# An antibody Fv against toxin Y4kP

The target is the bacterial toxin Y4kP, shown here as a sequence that may represent one domain of it. The binding site lies mainly on two helices and a neighbouring N-terminal strand, where hydrophobic side chains sit among acidic ones.

Target sequence: MQLKWTDLAVTDLEKIEVHIAQENSPTVAIDVVINIIDSSHLILSEHPRAGRQGRLKNTRELVINGLPFIVIYRENIITNCIEILRVLHDAQQWPNAD

Starting antibody: VH: QVQLVQSGAEVKKPGASVKVSCKASGYTSTFYFINWMRQAPGQGLEWMGWINEYDGETTYADKFQGRVTFTLDTSISTAYMELSRLRSDDTAVYYCARAIKLGNFQLIKKWGQGTLVTVSS VL: DVVMTQSPLSLPVTLGQPASISCRSSQSLVNSRGRNLLHWYLQKPGQSPQLLIYLADGRAWGVPDRFSGSGSGTDFTLKISRVEAEDVGVYYCMQSVQEPLTFGQGTKLEIK

Folding the sequences together gives this model.
Amino acid sequence: MQLKWTDLAVTDLEKIEVHIAQENSPTVAIDVVINIIDSSHLILSEHPRAGRQGRLKNTRELVINGLPFIVIYRENIITNCIEILRVLHDAQQWPNAD
Amino acid sequence: QVQLVQSGAEVKKPGASVKVSCKASGYTSTFYFINWMRQAPGQGLEWMGWINEYDGETTYADKFQGRVTFTLDTSISTAYMELSRLRSDDTAVYYCARAIKLGNFQLIKKWGQGTLVTVSS
Amino acid sequence: DVVMTQSPLSLPVTLGQPASISCRSSQSLVNSRGRNLLHWYLQKPGQSPQLLIYLADGRAWGVPDRFSGSGSGTDFTLKISRVEAEDVGVYYCMQSVQEPLTFGQGTKLEIK
Repeated sequence: MQLKWTDLAVTDLEKIEVHIAQENSPTVAIDVVINIIDSSHLILSEHPRAGRQGRLKNTRELVINGLPFIVIYRENIITNCIEILRVLHDAQQWPNAD
Repeated sequence: QVQLVQSGAEVKKPGASVKVSCKASGYTSTFYFINWMRQAPGQGLEWMGWINEYDGETTYADKFQGRVTFTLDTSISTAYMELSRLRSDDTAVYYCARAIKLGNFQLIKKWGQGTLVTVSS
Repeated sequence: DVVMTQSPLSLPVTLGQPASISCRSSQSLVNSRGRNLLHWYLQKPGQSPQLLIYLADGRAWGVPDRFSGSGSGTDFTLKISRVEAEDVGVYYCMQSVQEPLTFGQGTKLEIK
């Protein structure tokens, strides 16, 4: 099953990269982002229901092992893909802005 | 866990075409690109271009524009590079490699084993 | 095109001694986000290239800590603190700041 990353999710990854590069280093930042991408693909392509039931209707949340990030996704049965909606820090207030 | 397995060596005459395959194990993503490089005997590495594994968008280095074509068969997770109007100086090992791209960042990580193409009369 | 110039092109080294390889680019390798898009690869005899260093100073997974990268802008260095027999091969720097992606000429490291 393929993963499709929304524009918001890609933007989330870019913001995560910028933040970590400022707080640590560019190499740590890109390693974290690659880990989020690779973990999402590895787990969800074979186990689309691995994430817990999400706070928003028809969504699920995958906690990335070893990192404080949550991948918010849904299954699109019509296109037979998994849509990655957001990537957020697990302390963030989501869905704060509706 | 990602492996890139290329097709076997080819011997071609000048003027012919060659099509090299690159089977990528694992999943596809909008972030993953197959790059093609070549290395003539005793020479350095030369980039030929890339193809996006998700949507098939391509870029070709100017030197190869008009002679090279990249394609995908997503049903078997395989990328192809076809080089036409072969010359003896196209004799090289051809590599596929998977890159990850995010915004202005690109990193080539995994390389296939290479495919020797010999062009001789 | 960004021209990448390595020196030396041939580097004979005694086992256990340090080695240093220089890579210079014809223009800055810093992208719009301030990252140095300069990477180092090792091609061992008879093998395909393998990633050693990315973003100038990051070691790839599984790369020993005797390998280090440094530099910024147009001047970059790969160092091996103590050369081992398995370090033999050709070292390439590569830039990914703009297309076409370009490599240095290669530095052949040999044990003398």

All structures and binding effects described here are computed predictions, and none comes from an experiment. Antibody residues carry the prefix H: or L: for the heavy or light chain, and residues without a prefix belong to the target. Numbering is sequential along each chain and follows no antibody scheme. Each mutant is made from, and compared with, the best design so far, called the reference.

## The loops facing the two helices

What happens when H:Ser29 to Asp in CDR-H1 is combined with H:Lys109 to Arg in CDR-H3?

The predicted effect is negative, and the starting design remains the reference. Like serine, the aspartate packs against His41 and hydrogen-bonds to it, and it adds a bond to Trp5. The arginine forms a salt bridge with Asp38, where lysine only grazed Ile34. Packing shifts elsewhere, with gains at Ile37, His41 and Ser45 and losses at Glu14 and Val18, and H:Tyr27 loses its bond to Asp38. Neither change can be blamed separately.

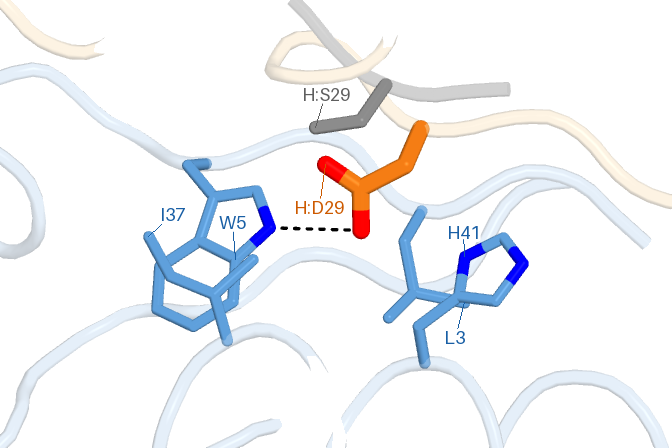
H:Ser29 to Asp near Leu3, Trp5, Ile37 and His41, with the old side chain in gray, the new one in orange and target residues in blue. The close-ups each come from a single predicted structure, whose polar contacts are dashed; the text goes by what most predictions agree on, which may be fewer bonds.

How does the antibody fare with H:Ile108 to Met in CDR-H3 and L:Ser96 to Thr in CDR-L3?

This pair has a negative predicted effect and is dropped. Neither position makes lasting contact with the target before or after. The hydrogen bond from H:Tyr27 to Asp38 disappears, which may reflect an indirect shift in the loops, but the contacts offer no clear explanation.

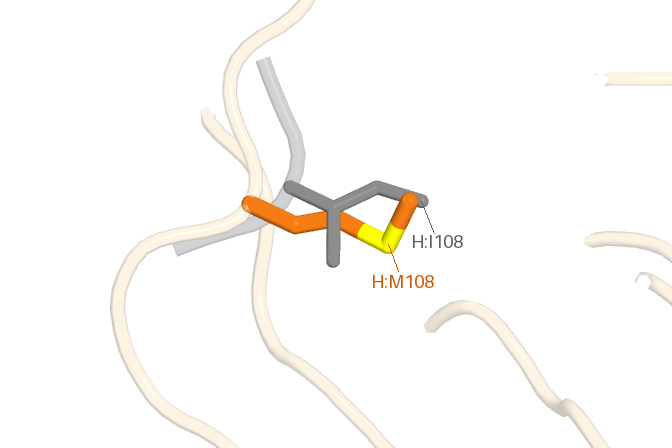
H:Ile108 to Met, with no target residue close enough to be drawn.

What comes of H:Phe105 to Trp in CDR-H3 together with L:Arg35 to Lys in CDR-L1?

The predicted effect is positive, and both changes enter the reference. Phenylalanine rested against Ile30 alone, whereas the larger tryptophan covers Glu17, Ile30 and Ile34, and its ring NH allows a hydrogen bond to Glu17. Lysine keeps arginine's salt bridge to Glu17 and its contact with Pro26, and adds packing against Glu17 and Ile30.

Elsewhere, H:Ile100 reaches Ile37 and L:Asp57 bonds to Thr27. The H:Tyr27 bond to Asp38 is lost here too, so that loss need not set a design back. Broader coverage of the helices probably explains the gain, though the share of each change is unknown.

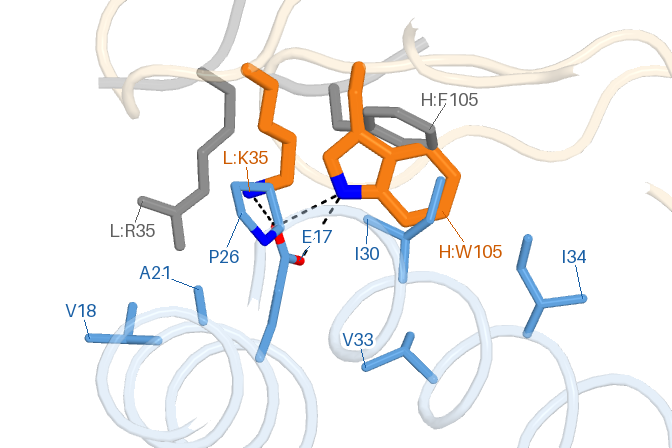
H:Phe105 to Trp and L:Arg35 to Lys beside Glu17, Pro26, Ile30 and Ile34.

## The heavy-chain edge near Gln2 and His41

What does H:Thr28 to Asp do in CDR-H1?

Its predicted effect is negative, so threonine stays. Threonine hydrogen-bonds to Gln2 and makes a backbone hydrogen bond with His41, while aspartate merely lies against Gln2. L:Tyr54 also loses its packing with Ile30. One possible cost is bringing a negative charge, with no salt-bridge partner, up to an already acidic target.

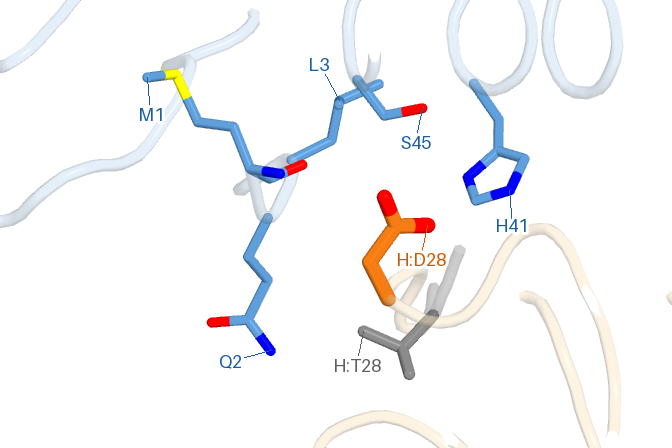
H:Thr28 to Asp among Met1, Gln2, Leu3, His41 and Ser45.

How does the neighbouring change, H:Ser29 to Asn, turn out?

The mutant is set aside, as the predicted effect is negative. Asparagine gives up serine's hydrogen bond and packing with His41 and leans on Leu3. The surrounding contacts rearrange: H:Tyr27 gains contact with Met1 and a backbone bond with His41, while H:Thr28 trades its Gln2 bond for a backbone bond with Leu3. Some packing against Ile30 and Ile37 is lost as well. The small serine seems to seat this loop better against His41.

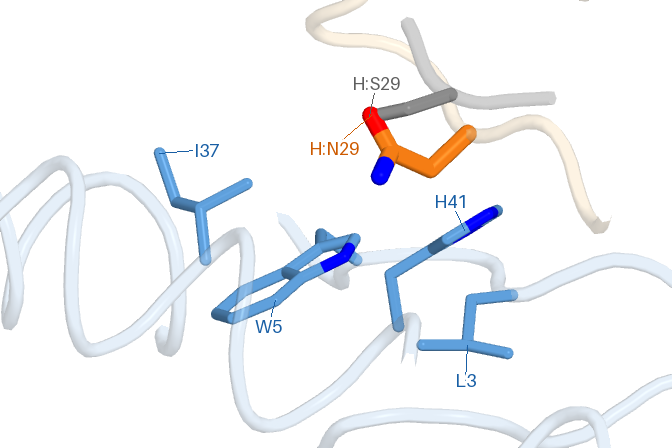
H:Ser29 to Asn with Leu3, Trp5, Ile37 and His41.

## The patches around Ile30 and Trp5

What follows from H:Trp105 to Ser in CDR-H3 plus L:Leu55 to Ile in CDR-L2?

The predicted effect is strongly negative, and neither change is kept. Serine makes no stable contact where tryptophan spanned Glu17, Ile30 and Ile34. H:Ile100 also parts from Ile37, L:Lys35 from Ile30 and L:Asp57 from Thr27. The new isoleucine keeps leucine's contact with Ile30 and adds Pro26 and Thr27, so the missing tryptophan ring is the likelier cause, although the pair does not isolate it.

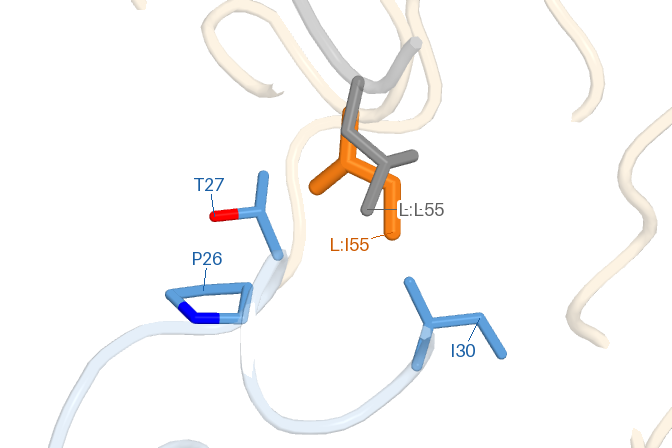
L:Leu55 to Ile next to Pro26, Thr27 and Ile30.

What if H:Ser29 to Tyr in CDR-H1 is paired with H:Tyr54 to Thr in CDR-H2?

A large negative effect is predicted, leaving the reference as it is. In the reference, H:Ser29 bonds to His41 and H:Tyr54 lies against Gln2. The mutant cannot be placed reliably on the target, so its contacts are unknown. Crowding at H:29 and lost packing at H:54 are both plausible causes.

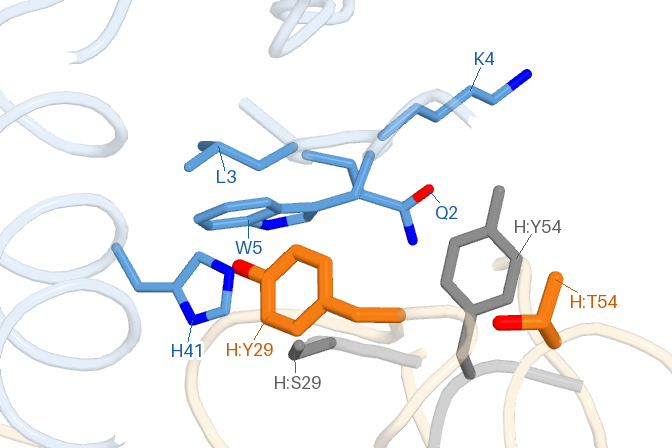
H:Ser29 to Tyr and H:Tyr54 to Thr with Gln2, Leu3, Lys4, Trp5 and His41.

How does the design respond to L:Tyr54 to Thr, in the light-chain framework?

Here the predicted effect is negative, and tyrosine is retained. Its ring lies over Thr27 and Ile30 and it hydrogen-bonds to Asp31, whereas threonine only brushes Thr27. H:Trp105 also loses its Glu17 bond and Ile34 packing, and L:Lys35 loses Pro26. Threonine has a hydroxyl too, but apparently lacks the reach to stand in for tyrosine.

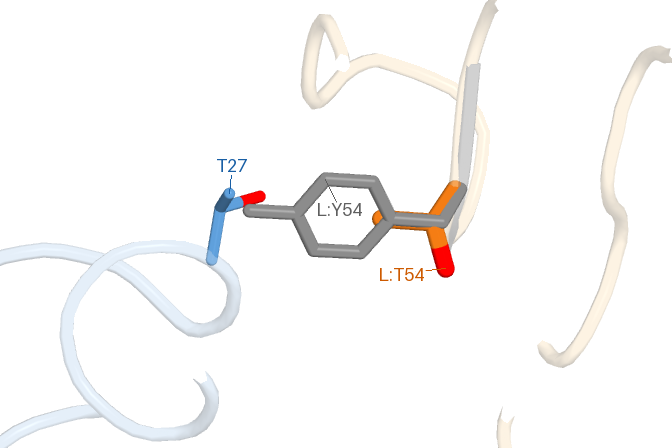
L:Tyr54 to Thr near Thr27, with the old antibody laid onto the new pose.

And what of L:Tyr54 to Phe alongside L:Leu55 to Tyr?

Together they have a strongly negative predicted effect and are discarded. The original residues cover Thr27, Ile30 and Asp31, but no trustworthy model of the mutant complex emerges for comparison. Phenylalanine lacks the hydroxyl for the Asp31 bond, and tyrosine may be too bulky in leucine's place. Either or both could be responsible.

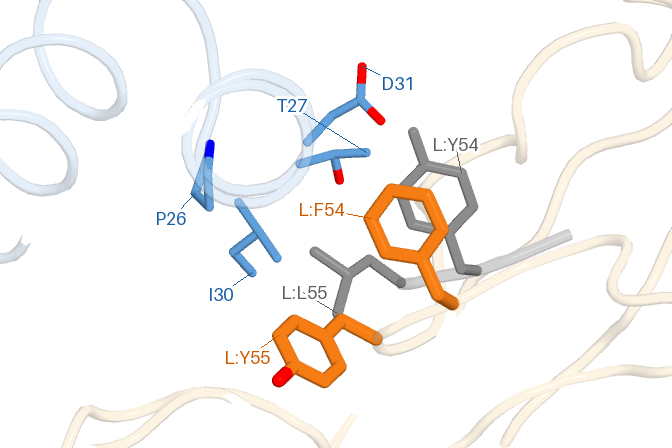
L:Tyr54 to Phe and L:Leu55 to Tyr with Pro26, Thr27, Ile30 and Asp31.

Where does H:Thr30 to Ile, in CDR-H1, leave the design?

With a positive predicted effect, this mutant becomes the reference. Threonine had no persistent contact with the target, while isoleucine packs against Trp5, and the other contacts hold. Both side chains branch at the beta carbon, so the change probably preserves the loop's shape while offering a nonpolar surface to the target's indole ring.

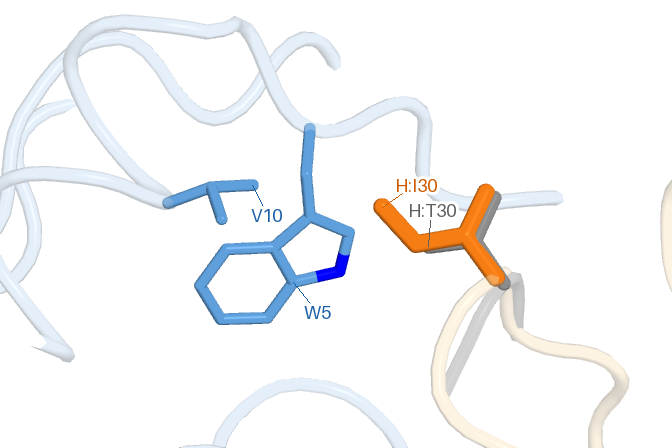
H:Thr30 to Ile beside Trp5 and Val10.

What is the result of L:Gly58 to Tyr in CDR-L2?

The predicted effect is negative by a wide margin, so glycine stays. Tyrosine packs against Thr27, which glycine scarcely reached, and L:Arg33 gains a salt bridge to Glu17. At the centre of the interface, however, H:Trp105 loses packing with Glu17 and Ile34, and H:Ile100 with Ile37. Bulk at the rim may shift the antibody enough to loosen these central contacts.

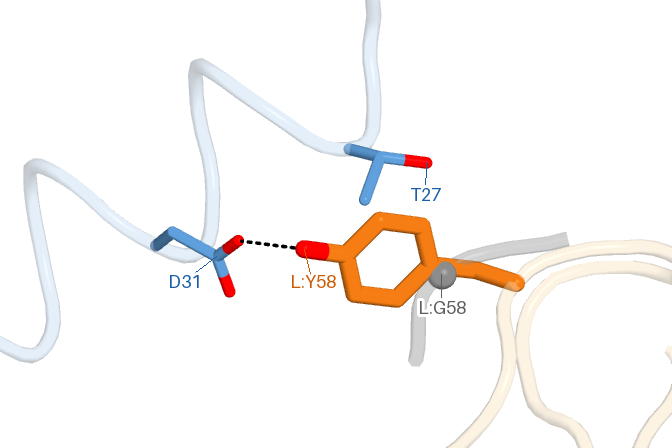
L:Gly58 to Tyr near Thr27 and Asp31.

## The Glu14 and Glu17 face and the interface rim

What does L:Lys35 to Tyr do in CDR-L1?

The change has a positive predicted effect and is carried into the reference. Lysine formed a salt bridge with Glu17 and touched Pro26 and Ile30. Tyrosine hydrogen-bonds to Glu17 and packs against Glu17, Ala21 and Pro26. Meanwhile L:Arg33 picks up a salt bridge to Glu17, and Thr27 gains packing from L:Leu55 while losing its bond to L:Asp57. The likely benefit is that a ring covers the small nonpolar patch at Ala21 and Pro26 while Glu17 still has polar partners.

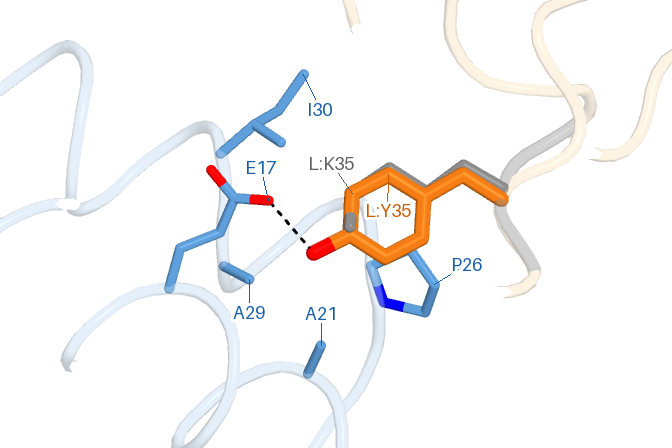
L:Lys35 to Tyr with Glu17, Ala21, Pro26, Ala29 and Ile30.

How does H:Leu102 to Tyr, in CDR-H3, compare with the reference?

Its predicted effect is negative, and leucine remains. Tyrosine keeps leucine's packing with Leu13 and Glu14, adds Val33, and hydrogen-bonds to the backbone of Val10 and Glu14. These added contacts do not explain the result. The rigid ring may carry a cost in strain, or in stripping water from its hydroxyl.

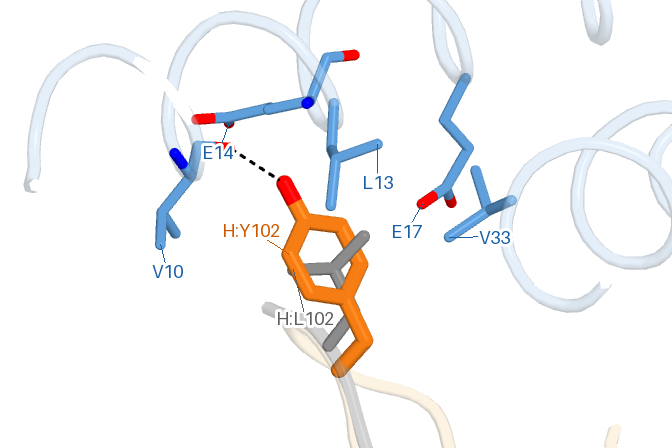
H:Leu102 to Tyr among Val10, Leu13, Glu14, Glu17 and Val33.

What happens with L:Arg33 to Asn in CDR-L1?

The predicted effect is about neutral, and the reference keeps arginine. Asparagine gives up salt bridges to Glu14 and Glu17 and packing with Val18, leaving only a glancing contact with Glu17. H:Leu102 gains contact with Val33, which may compensate. Salt bridges near a surface can also be worth little, because water solvates the separated charges well.

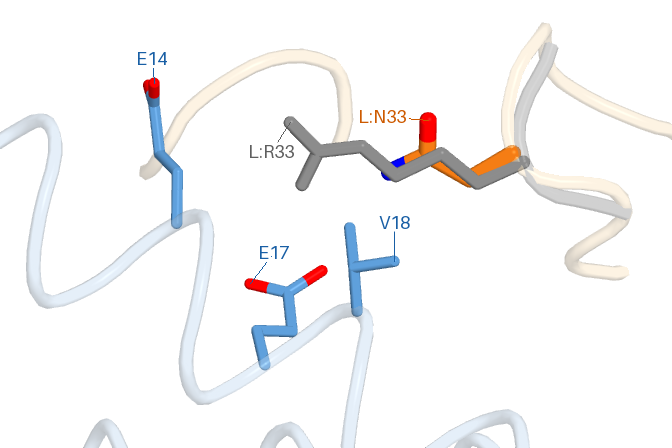
L:Arg33 to Asn beside Glu14, Glu17 and Val18.

How does L:Asp57 to Ser, in CDR-L2, turn out?

Essentially no effect is predicted, so aspartate stays. Both side chains only skim Thr27, which suggests that the charge at this peripheral position matters little.

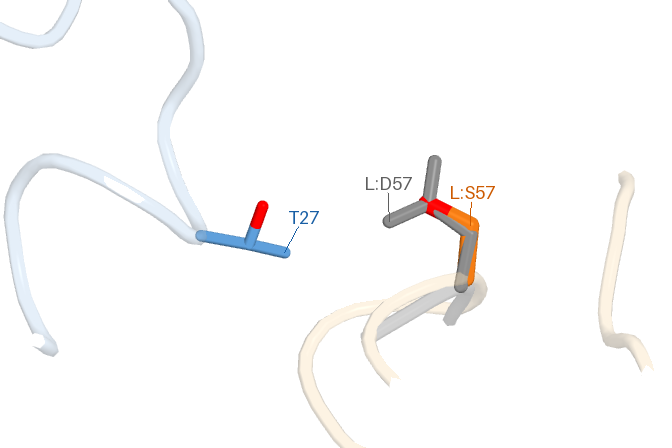
L:Asp57 to Ser near Thr27.

What comes of H:Thr28 to Val in CDR-H1 with H:Leu102 to Ile in CDR-H3?

The pair's predicted effect is roughly neutral, and the reference stands. Valine has threonine's shape but loses the hydrogen bonds to Gln2 and His41, hardly contacting either. Isoleucine packs against Ile37 in place of Leu13 and Glu14. The changes may each be tolerated or may offset one another. If valine is tolerated, the earlier penalty for aspartate at H:28 probably owes more to charge than to lost bonds.

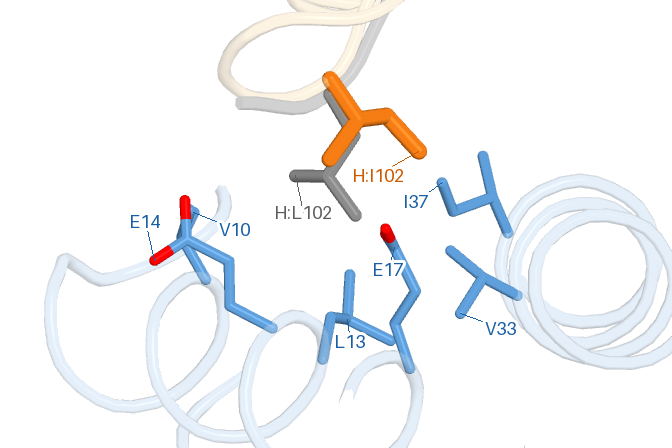
H:Leu102 to Ile with Leu13, Glu14, Val33 and Ile37.

## The whole interface

The best design overall carries H:Thr30 to Ile, H:Phe105 to Trp and L:Arg35 to Tyr, the last by way of lysine. Relative to the start, the predicted effect is strongly positive, and the interface is modelled with confidence.

Final antibody: VH: QVQLVQSGAEVKKPGASVKVSCKASGYTSIFYFINWMRQAPGQGLEWMGWINEYDGETTYADKFQGRVTFTLDTSISTAYMELSRLRSDDTAVYYCARAIKLGNWQLIKKWGQGTLVTVSS VL: DVVMTQSPLSLPVTLGQPASISCRSSQSLVNSRGYNLLHWYLQKPGQSPQLLIYLADGRAWGVPDRFSGSGSGTDFTLKISRVEAEDVGVYYCMQSVQEPLTFGQGTKLEIK

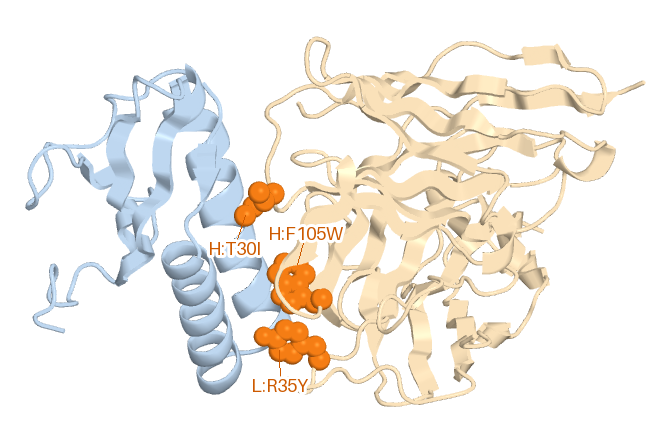
The whole final complex, with the target in pale blue, the antibody in pale orange and the side chains that differ from the start as orange spheres.

The predictions favor a binder that covers the nonpolar face of the helices and offers hydrogen bonds to the acids around it. Aromatic side chains with a donor group do both jobs: tryptophan at H:105 for Glu17, Ile30 and Ile34, tyrosine at L:35 for Glu17, Ala21 and Pro26, and tyrosine at L:54 for Thr27, Ile30 and Asp31. Aliphatic residues at H:100, H:102 and L:55 complete this packing. Toward the strand, the models favor isoleucine at H:30 against Trp5 and a small serine at H:29 against His41. H:Tyr27, H:Phe31 and H:Tyr32 also line the interface, though, like H:Ile100, they are never varied.

The predictions disfavor aspartate at H:28, asparagine at H:29, tyrosine at H:102 and especially at L:58, and a short side chain at L:54 or, probably, H:105. The charges at L:33 and L:57 appear dispensable. Above all, the models favor keeping the central packing on Ile30, Ile34 and Ile37 over adding contacts at the rim.